Fitting a minibinder to a Phycisphaerae phosphatase

A cysteine stands out in this site, at the head of the phosphate-binding motif typical of tyrosine phosphatases. It belongs to our target, a phosphotyrosine protein phosphatase I domain-containing protein from a Phycisphaerae bacterium. Every structure and outcome here is computed, and no affinity is measured.

Target sequence: MTDRPRIMFLCTANSARSQLAEAILRDRAGDEMTACSAGTHPATVHPLAIKVLEEVGINADGLRSTTVEEVLAEGPVTLTIAVCAAASEKCPVVAGEQVQAWPFDDPASCQGDEEARRQAFRTARDQIAQKIDRWLASERS

Starting binder, 68 residues: QSSDEKIEKLIDDIVNKYFKKFGFDSKEELRNLGYKIYEKYKFDEEDFRILFIAYLVDYSYKKRKRKQ

The cysteine is target C11. The binder lays its third helix across this region, with I50 against target L10, C11 and A82, and V57 against target M8, L72 and V77. Its first helix meets target E69 and L72. Each design below edits the binder and is compared with the template, meaning the best design so far. Edits come in pairs, so their separate effects are matters of inference.

Q: Does the K17R+F43L design retain less predicted affinity than the starting template?

A: No, it holds more. In the first helix, K17 only grazes target T40 and E69. Arginine, with its broad charged tip, hydrogen-bonds to the T40 backbone and forms a salt bridge with E69, while binder K21 gives up its own bridge. Loop residue 43 goes from no stable contact to brushing target K90 and P92. Arginine is the likelier contributor, and both edits enter the template.

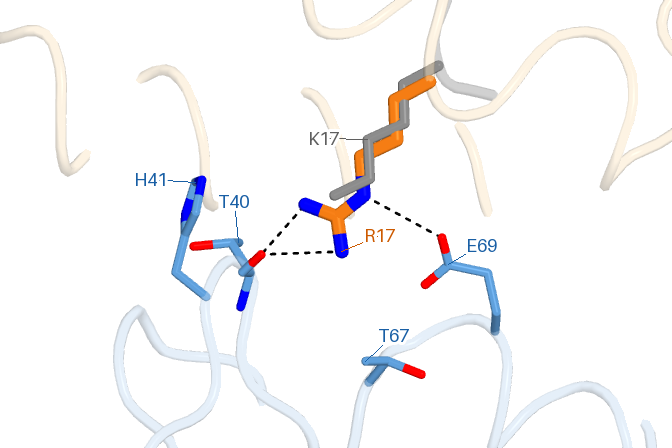
K17R near target T40, H41, T67 and E69, with the old side chain gray, the new one orange and target residues blue. Only one of the repeated predictions is pictured each time, with dashes for its possible hydrogen bonds; the description keeps to bonds found in a majority of the models.

Q: Any predicted binding penalty from Y18Q+L51R?

A: Yes, a large one. The first-helix Y18 ring rests on target V68 and E69, whereas glutamine hardly reaches E69. In the third helix, arginine presses on target V99, bringing a charge to a nonpolar patch that leucine only skims. Binder R17 also loses its backbone hydrogen bond. The template stays.

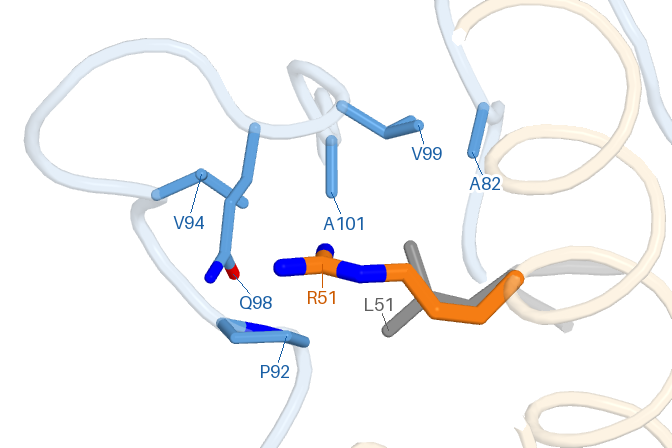
L51R near target A82, P92, V94 and V99.

Q: What does I50V+L51M do to the binder's predicted affinity?

A: Lowers it. Valine keeps isoleucine's partners, target L10, C11 and A82, but with one carbon fewer it may fill the space less well. Methionine reaches target A101. Binder D58 gains a hydrogen bond to the target Q98 backbone, yet also comes near target E97, a possible repulsion. Neither edit is kept.

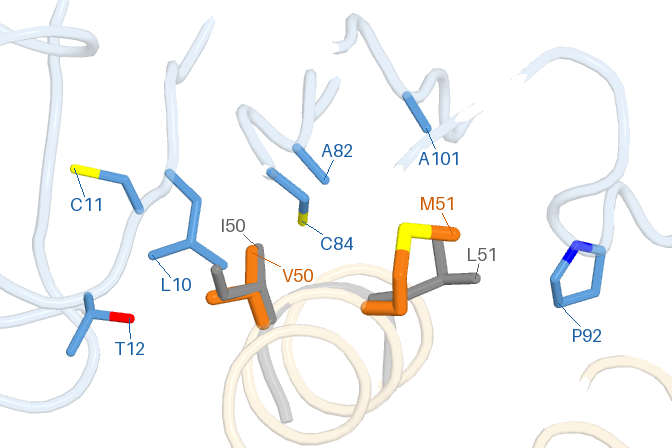
I50V and L51M near target L10, C11, A82 and A101.

Q: With K21R+I50F, would the binder be expected to hold the target more firmly?

A: No, far less firmly. First-helix residue 21 moves from target E69 to L72 and A73. Phenylalanine keeps the partners of I50 and adds target T40, C84, K90 and V94, but the whole binder shifts, breaking its hydrogen bonds from R17 to target T40 and from E46 to target T12. The ring seems too bulky for the original seating, and the template stands.

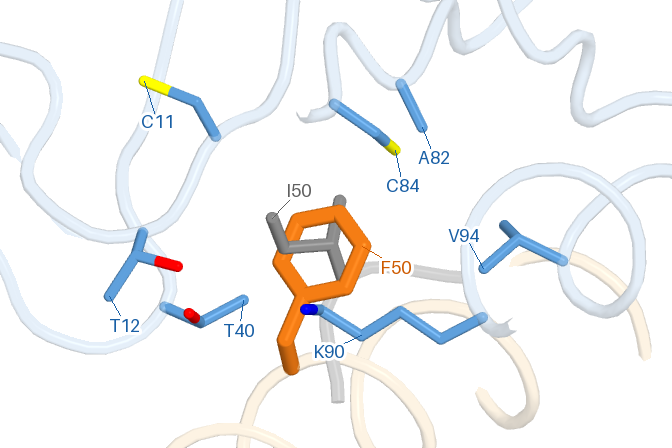
I50F among target C11, T40, A82, C84, K90 and V94.

Q: Does the R49S+A54T design retain less predicted affinity than the template?

A: Yes, much less. Both edits lie in the third helix. The long R49 side chain lies against target T40 and H41, while serine scarcely reaches T40. Threonine extends alanine's contact with target T80 to A82 and V99, but its branched, polar side chain may crowd this spot and suits a helix less well. Both are dropped.

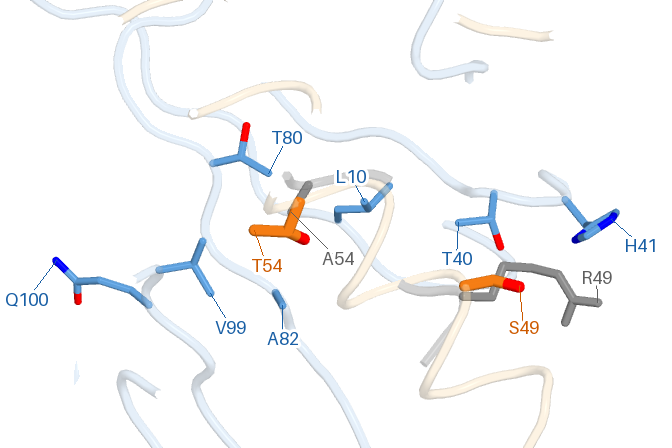
A54T and R49S near target T40, H41, T80, A82 and V99.

Q: Any predicted binding penalty from I50R+D58S?

A: Yes, a severe one, and the binder can no longer be placed with confidence. The design removes third-helix D58 from target V99 and puts a long, charged side chain where isoleucine meets target L10, C11 and A82. Burying that charge is a plausible cause, though there are no reliable new contacts to check. The template is unchanged.

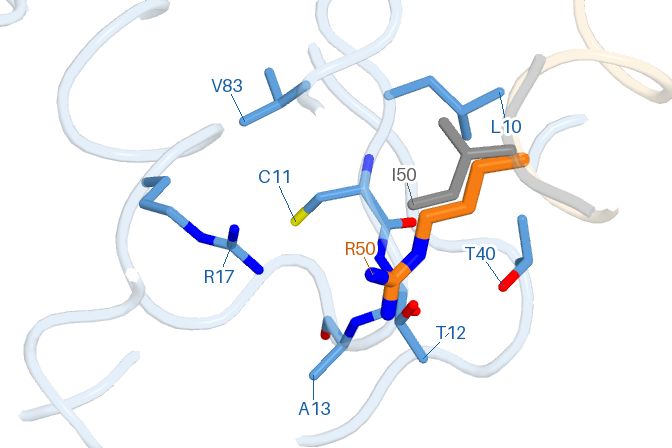
I50R, laid onto the earlier design's pose, near target L10, C11, T12 and T40.

Q: What does Y41W+A54Y do to predicted affinity?

A: Lowers it sharply, leaving no trustworthy binding position. In the template, second-helix Y41 leans on target P92 and little A54 sits against target T80. Both replacements are larger, and the jump from a methyl group to a ring at 54 seems especially hard to accommodate. Neither goes forward.

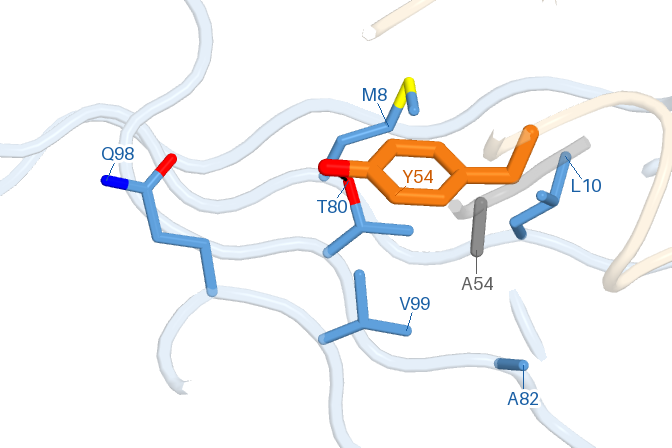
A54Y near target M8, L10, T80, A82 and V99.

Q: Would E46T+A54F give a firmer modelled grip?

A: No, a far weaker one, again with no dependable placement. Threonine shortens the third-helix glutamate that hydrogen-bonds to target T12. Phenylalanine puts another ring where alanine meets target T80, which strengthens the suspicion that position 54 has little room. The template remains.

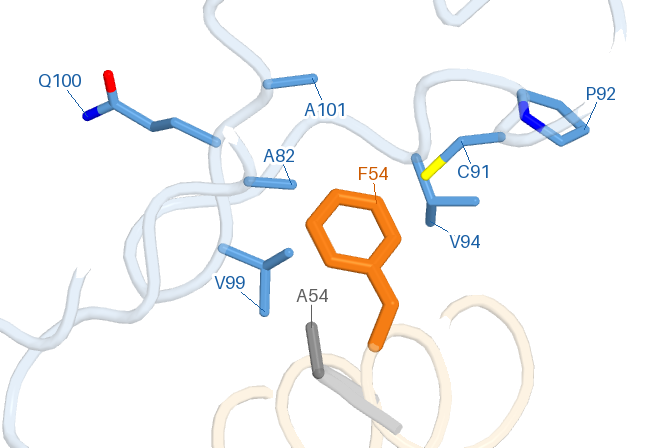
A54F near target A82, P92, V94 and V99.

Q: Does the I53T+R64W design retain less predicted affinity than the template?

A: No, it holds more. Threonine, branched like isoleucine but smaller, keeps the contacts with target L10, T40 and V68. Near the end of the third helix, R64 has no lasting partner, while tryptophan settles on target P76, and binder Y61 gains target V77. Aromatic rings pair well with proline, which may explain the gain. Both edits join the template.

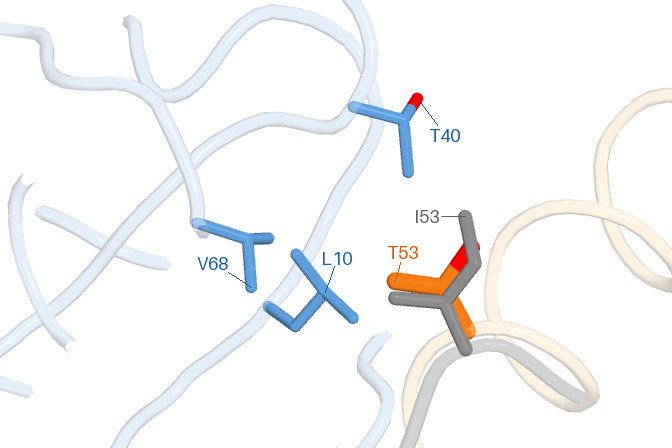
I53T beside target L10, T40 and V68.

Q: Any predicted binding penalty from R17F+L51F?

A: Yes, a penalty. F17 still touches target E69, but it cannot make arginine's salt bridge or its hydrogen bond to target T40. F51 lies on target P92 and A101, closer contact than leucine makes, yet this apparently fails to repay the lost polar bonds. Both are set aside.

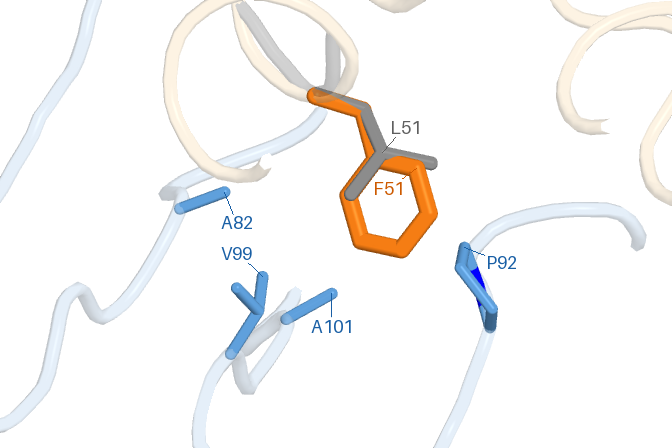
L51F near target A82, P92, V99 and A101.

Q: What does F48L+S60Q do to predicted affinity?

A: Nothing meaningful; it holds steady. Third-helix residue 48 has no consistent target contact as phenylalanine or leucine, and residue 60 just brushes target L72 as serine or glutamine. Both appear peripheral to the interface. With no gain, the template stays as it is.

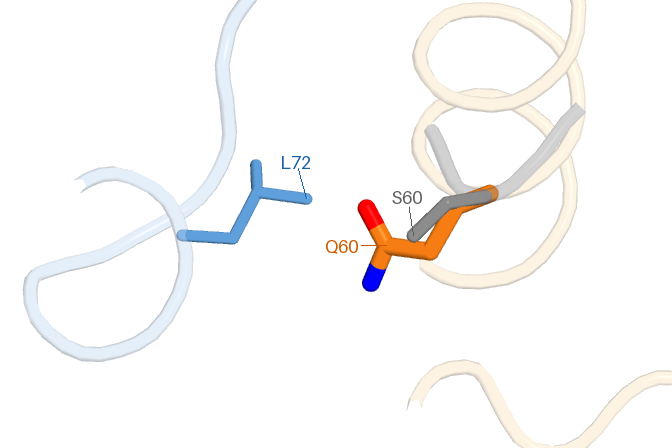
S60Q beside target L72.

Q: With Y41M+T53M, would the binder be expected to hold on more firmly?

A: No, much less firmly. M41 loses the contact that the tyrosine ring makes with target P92. M53 keeps target L10 and V68 but loses T40, and binder R17 no longer hydrogen-bonds to that residue either. The longer side chain at 53 may disturb the fit there. Neither edit is retained.

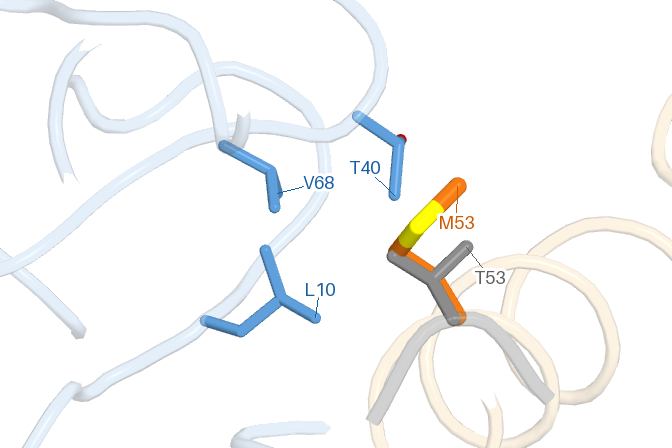
T53M beside target L10, T40 and V68.

Q: Does the R17N+Y55W design retain less predicted affinity than the template?

A: Yes, it retains less. Short, neutral asparagine only skims target E69 and loses both of arginine's polar bonds. Binder K21 takes up a salt bridge with E69, but Y18 and F22 slip away from it. Third-helix W55 meets target V99 just as tyrosine does, so position 17 is the likelier cause. The template stands.

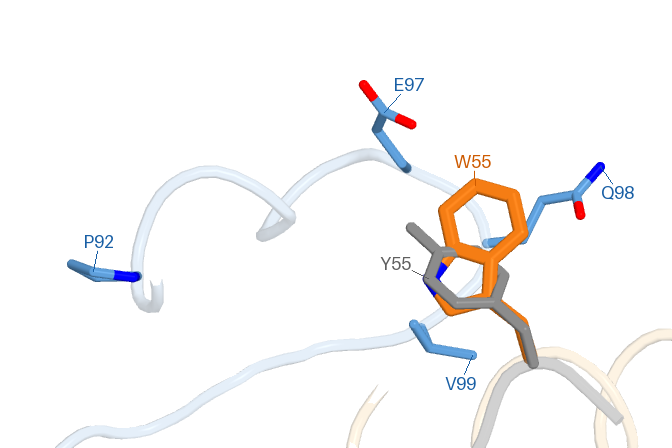
Y55W near target P92, E97, Q98 and V99.

Q: Any predicted binding penalty from I50Y+D58Q?

A: Yes, a heavy one, despite new hydrogen bonds. Y50 gives up target C11 and bonds to the backbone of target C84 and A85, while binder D47 loses C84. Q58 keeps target V99 and bonds to T78 and T80. The contacts alone do not explain so large a fall, though a ring at 50 may again fit poorly. Both edits are discarded.

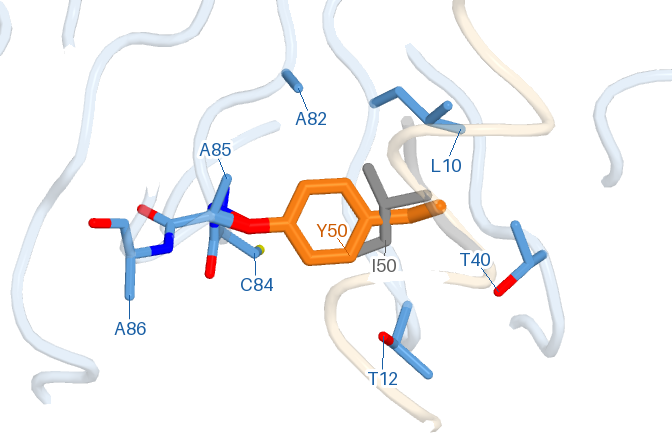
I50Y near target L10, A82, C84 and A85.

Q: What does R17M+A54G do to predicted affinity?

A: Lowers it. Methionine is long but uncharged, and merely grazes target T40 and H41 in place of arginine's polar bonds. Glycine loosens alanine's contact with target T80 and tends to destabilize a helix. Binder Y18 and T53 also lose target V68. The template is unchanged.

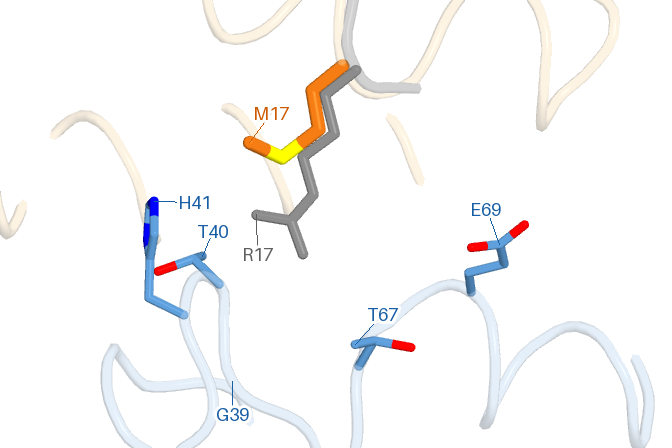
R17M near target T40, H41, T67 and E69.

Q: Would E46H+Y61H be expected to tighten the binder's hold?

A: No, it loosens it. H46 preserves glutamate's hydrogen bond to target T12, though not its snug contact. Late in the third helix, Y61 covers target P76, V77, T78 and Q98, while the smaller histidine only brushes P76 and V77. That lost coverage plausibly matters, and neither edit is kept.

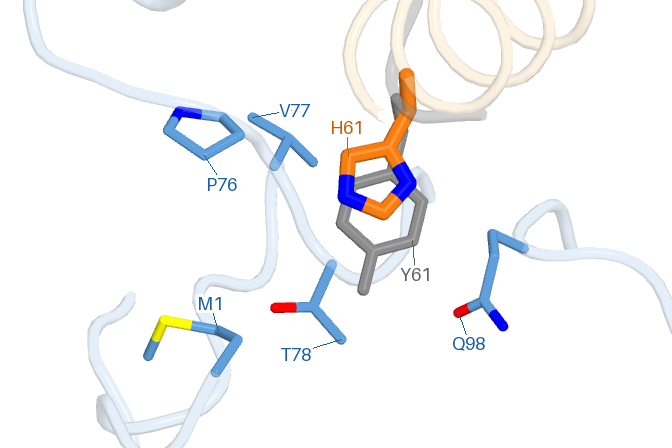
Y61H near target P76, V77, T78 and Q98.

Q: Does the R17Y+Y18H design retain less predicted affinity than the template?

A: Yes, less. Y17 hardly touches target E69 and makes neither of arginine's polar bonds. H18 hydrogen-bonds to E69 but gives up tyrosine's packing against target V68 and E69. A hydrogen bond here seems a poor substitute for what is lost, and the template remains.

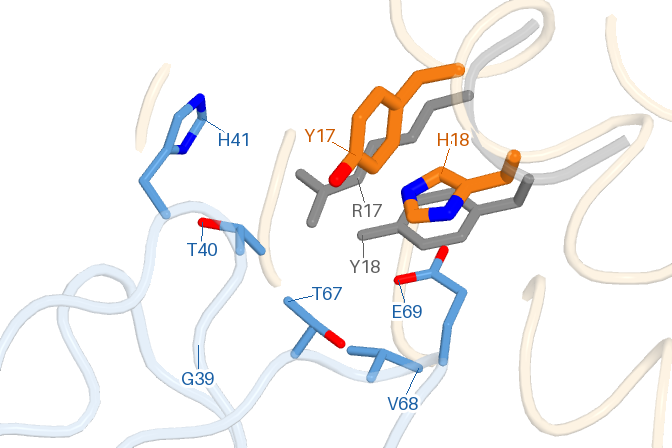
R17Y and Y18H near target T40, V68 and E69.

Q: Any predicted binding penalty from D47S+L51Y?

A: Yes, a penalty. Third-helix D47 rests on target C84 and hydrogen-bonds to the A85 backbone, whereas the shorter serine loses that bond and only grazes C84. Y51 spreads over target P92, V99 and A101, but once more, added contact at 51 brings no net gain. Both are dropped.

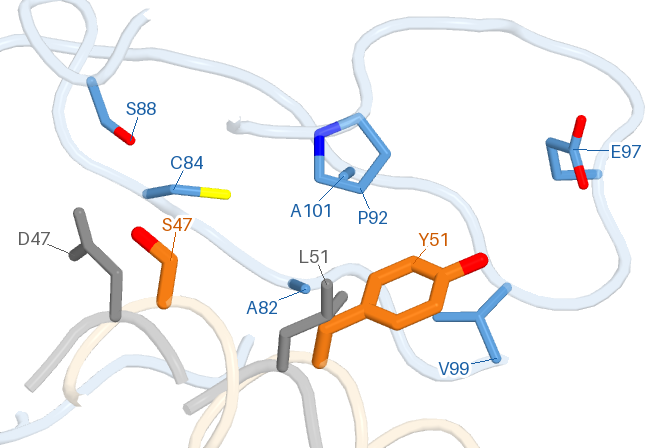
L51Y and D47S near target C84, P92, V99 and A101.

The best design overall is the template carrying K17R+F43L+I53T+R64W. It is predicted to bind better than the starting binder, with a confidently modelled interface.

Final binder: QSSDEKIEKLIDDIVNRYFKKFGFDSKEELRNLGYKIYEKYKLDEEDFRILFTAYLVDYSYKKWKRKQ

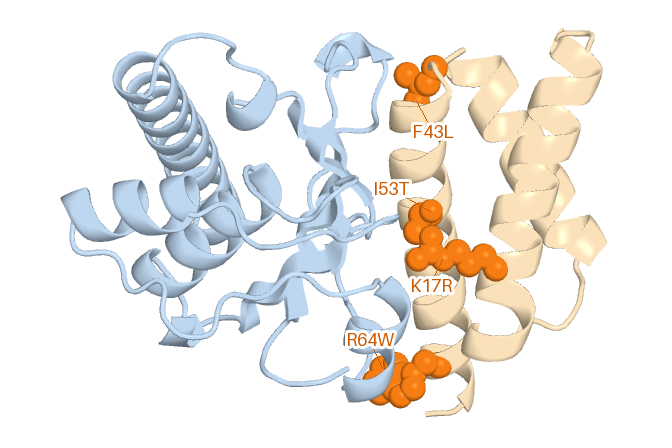
The whole final complex, with the target pale blue, the binder pale orange and side chains that differ from the start as orange spheres.

What does this target want? The predictions favor a third helix with closely fitted side chains at its center: isoleucine at 50 against target L10, C11 and A82, a compact threonine at 53, and alanine at 54 against target T80. V57, never edited, lies on target M8, L72 and V77. Around this core they favor aromatic rings, with binder Y18 on target V68 and E69, Y41 on target P92, and Y61 and W64 at target P76.

They also favor polar side chains that reach specific partners. Binder R17 links target E69 and the T40 backbone, E46 bonds to target T12, D47 bonds to the target A85 backbone, and R49 lies along target T40 and H41. Positions 48 and 60 appear tolerant of the edits tried.

Since edits come in pairs, the firmest warnings are the repeated ones. The predictions argue against rings or charge at 50, anything larger than alanine at 54, and neutral replacements for R17. Enlarging L51 never comes with an improvement either, and extra contacts seem to help only when the existing fit survives.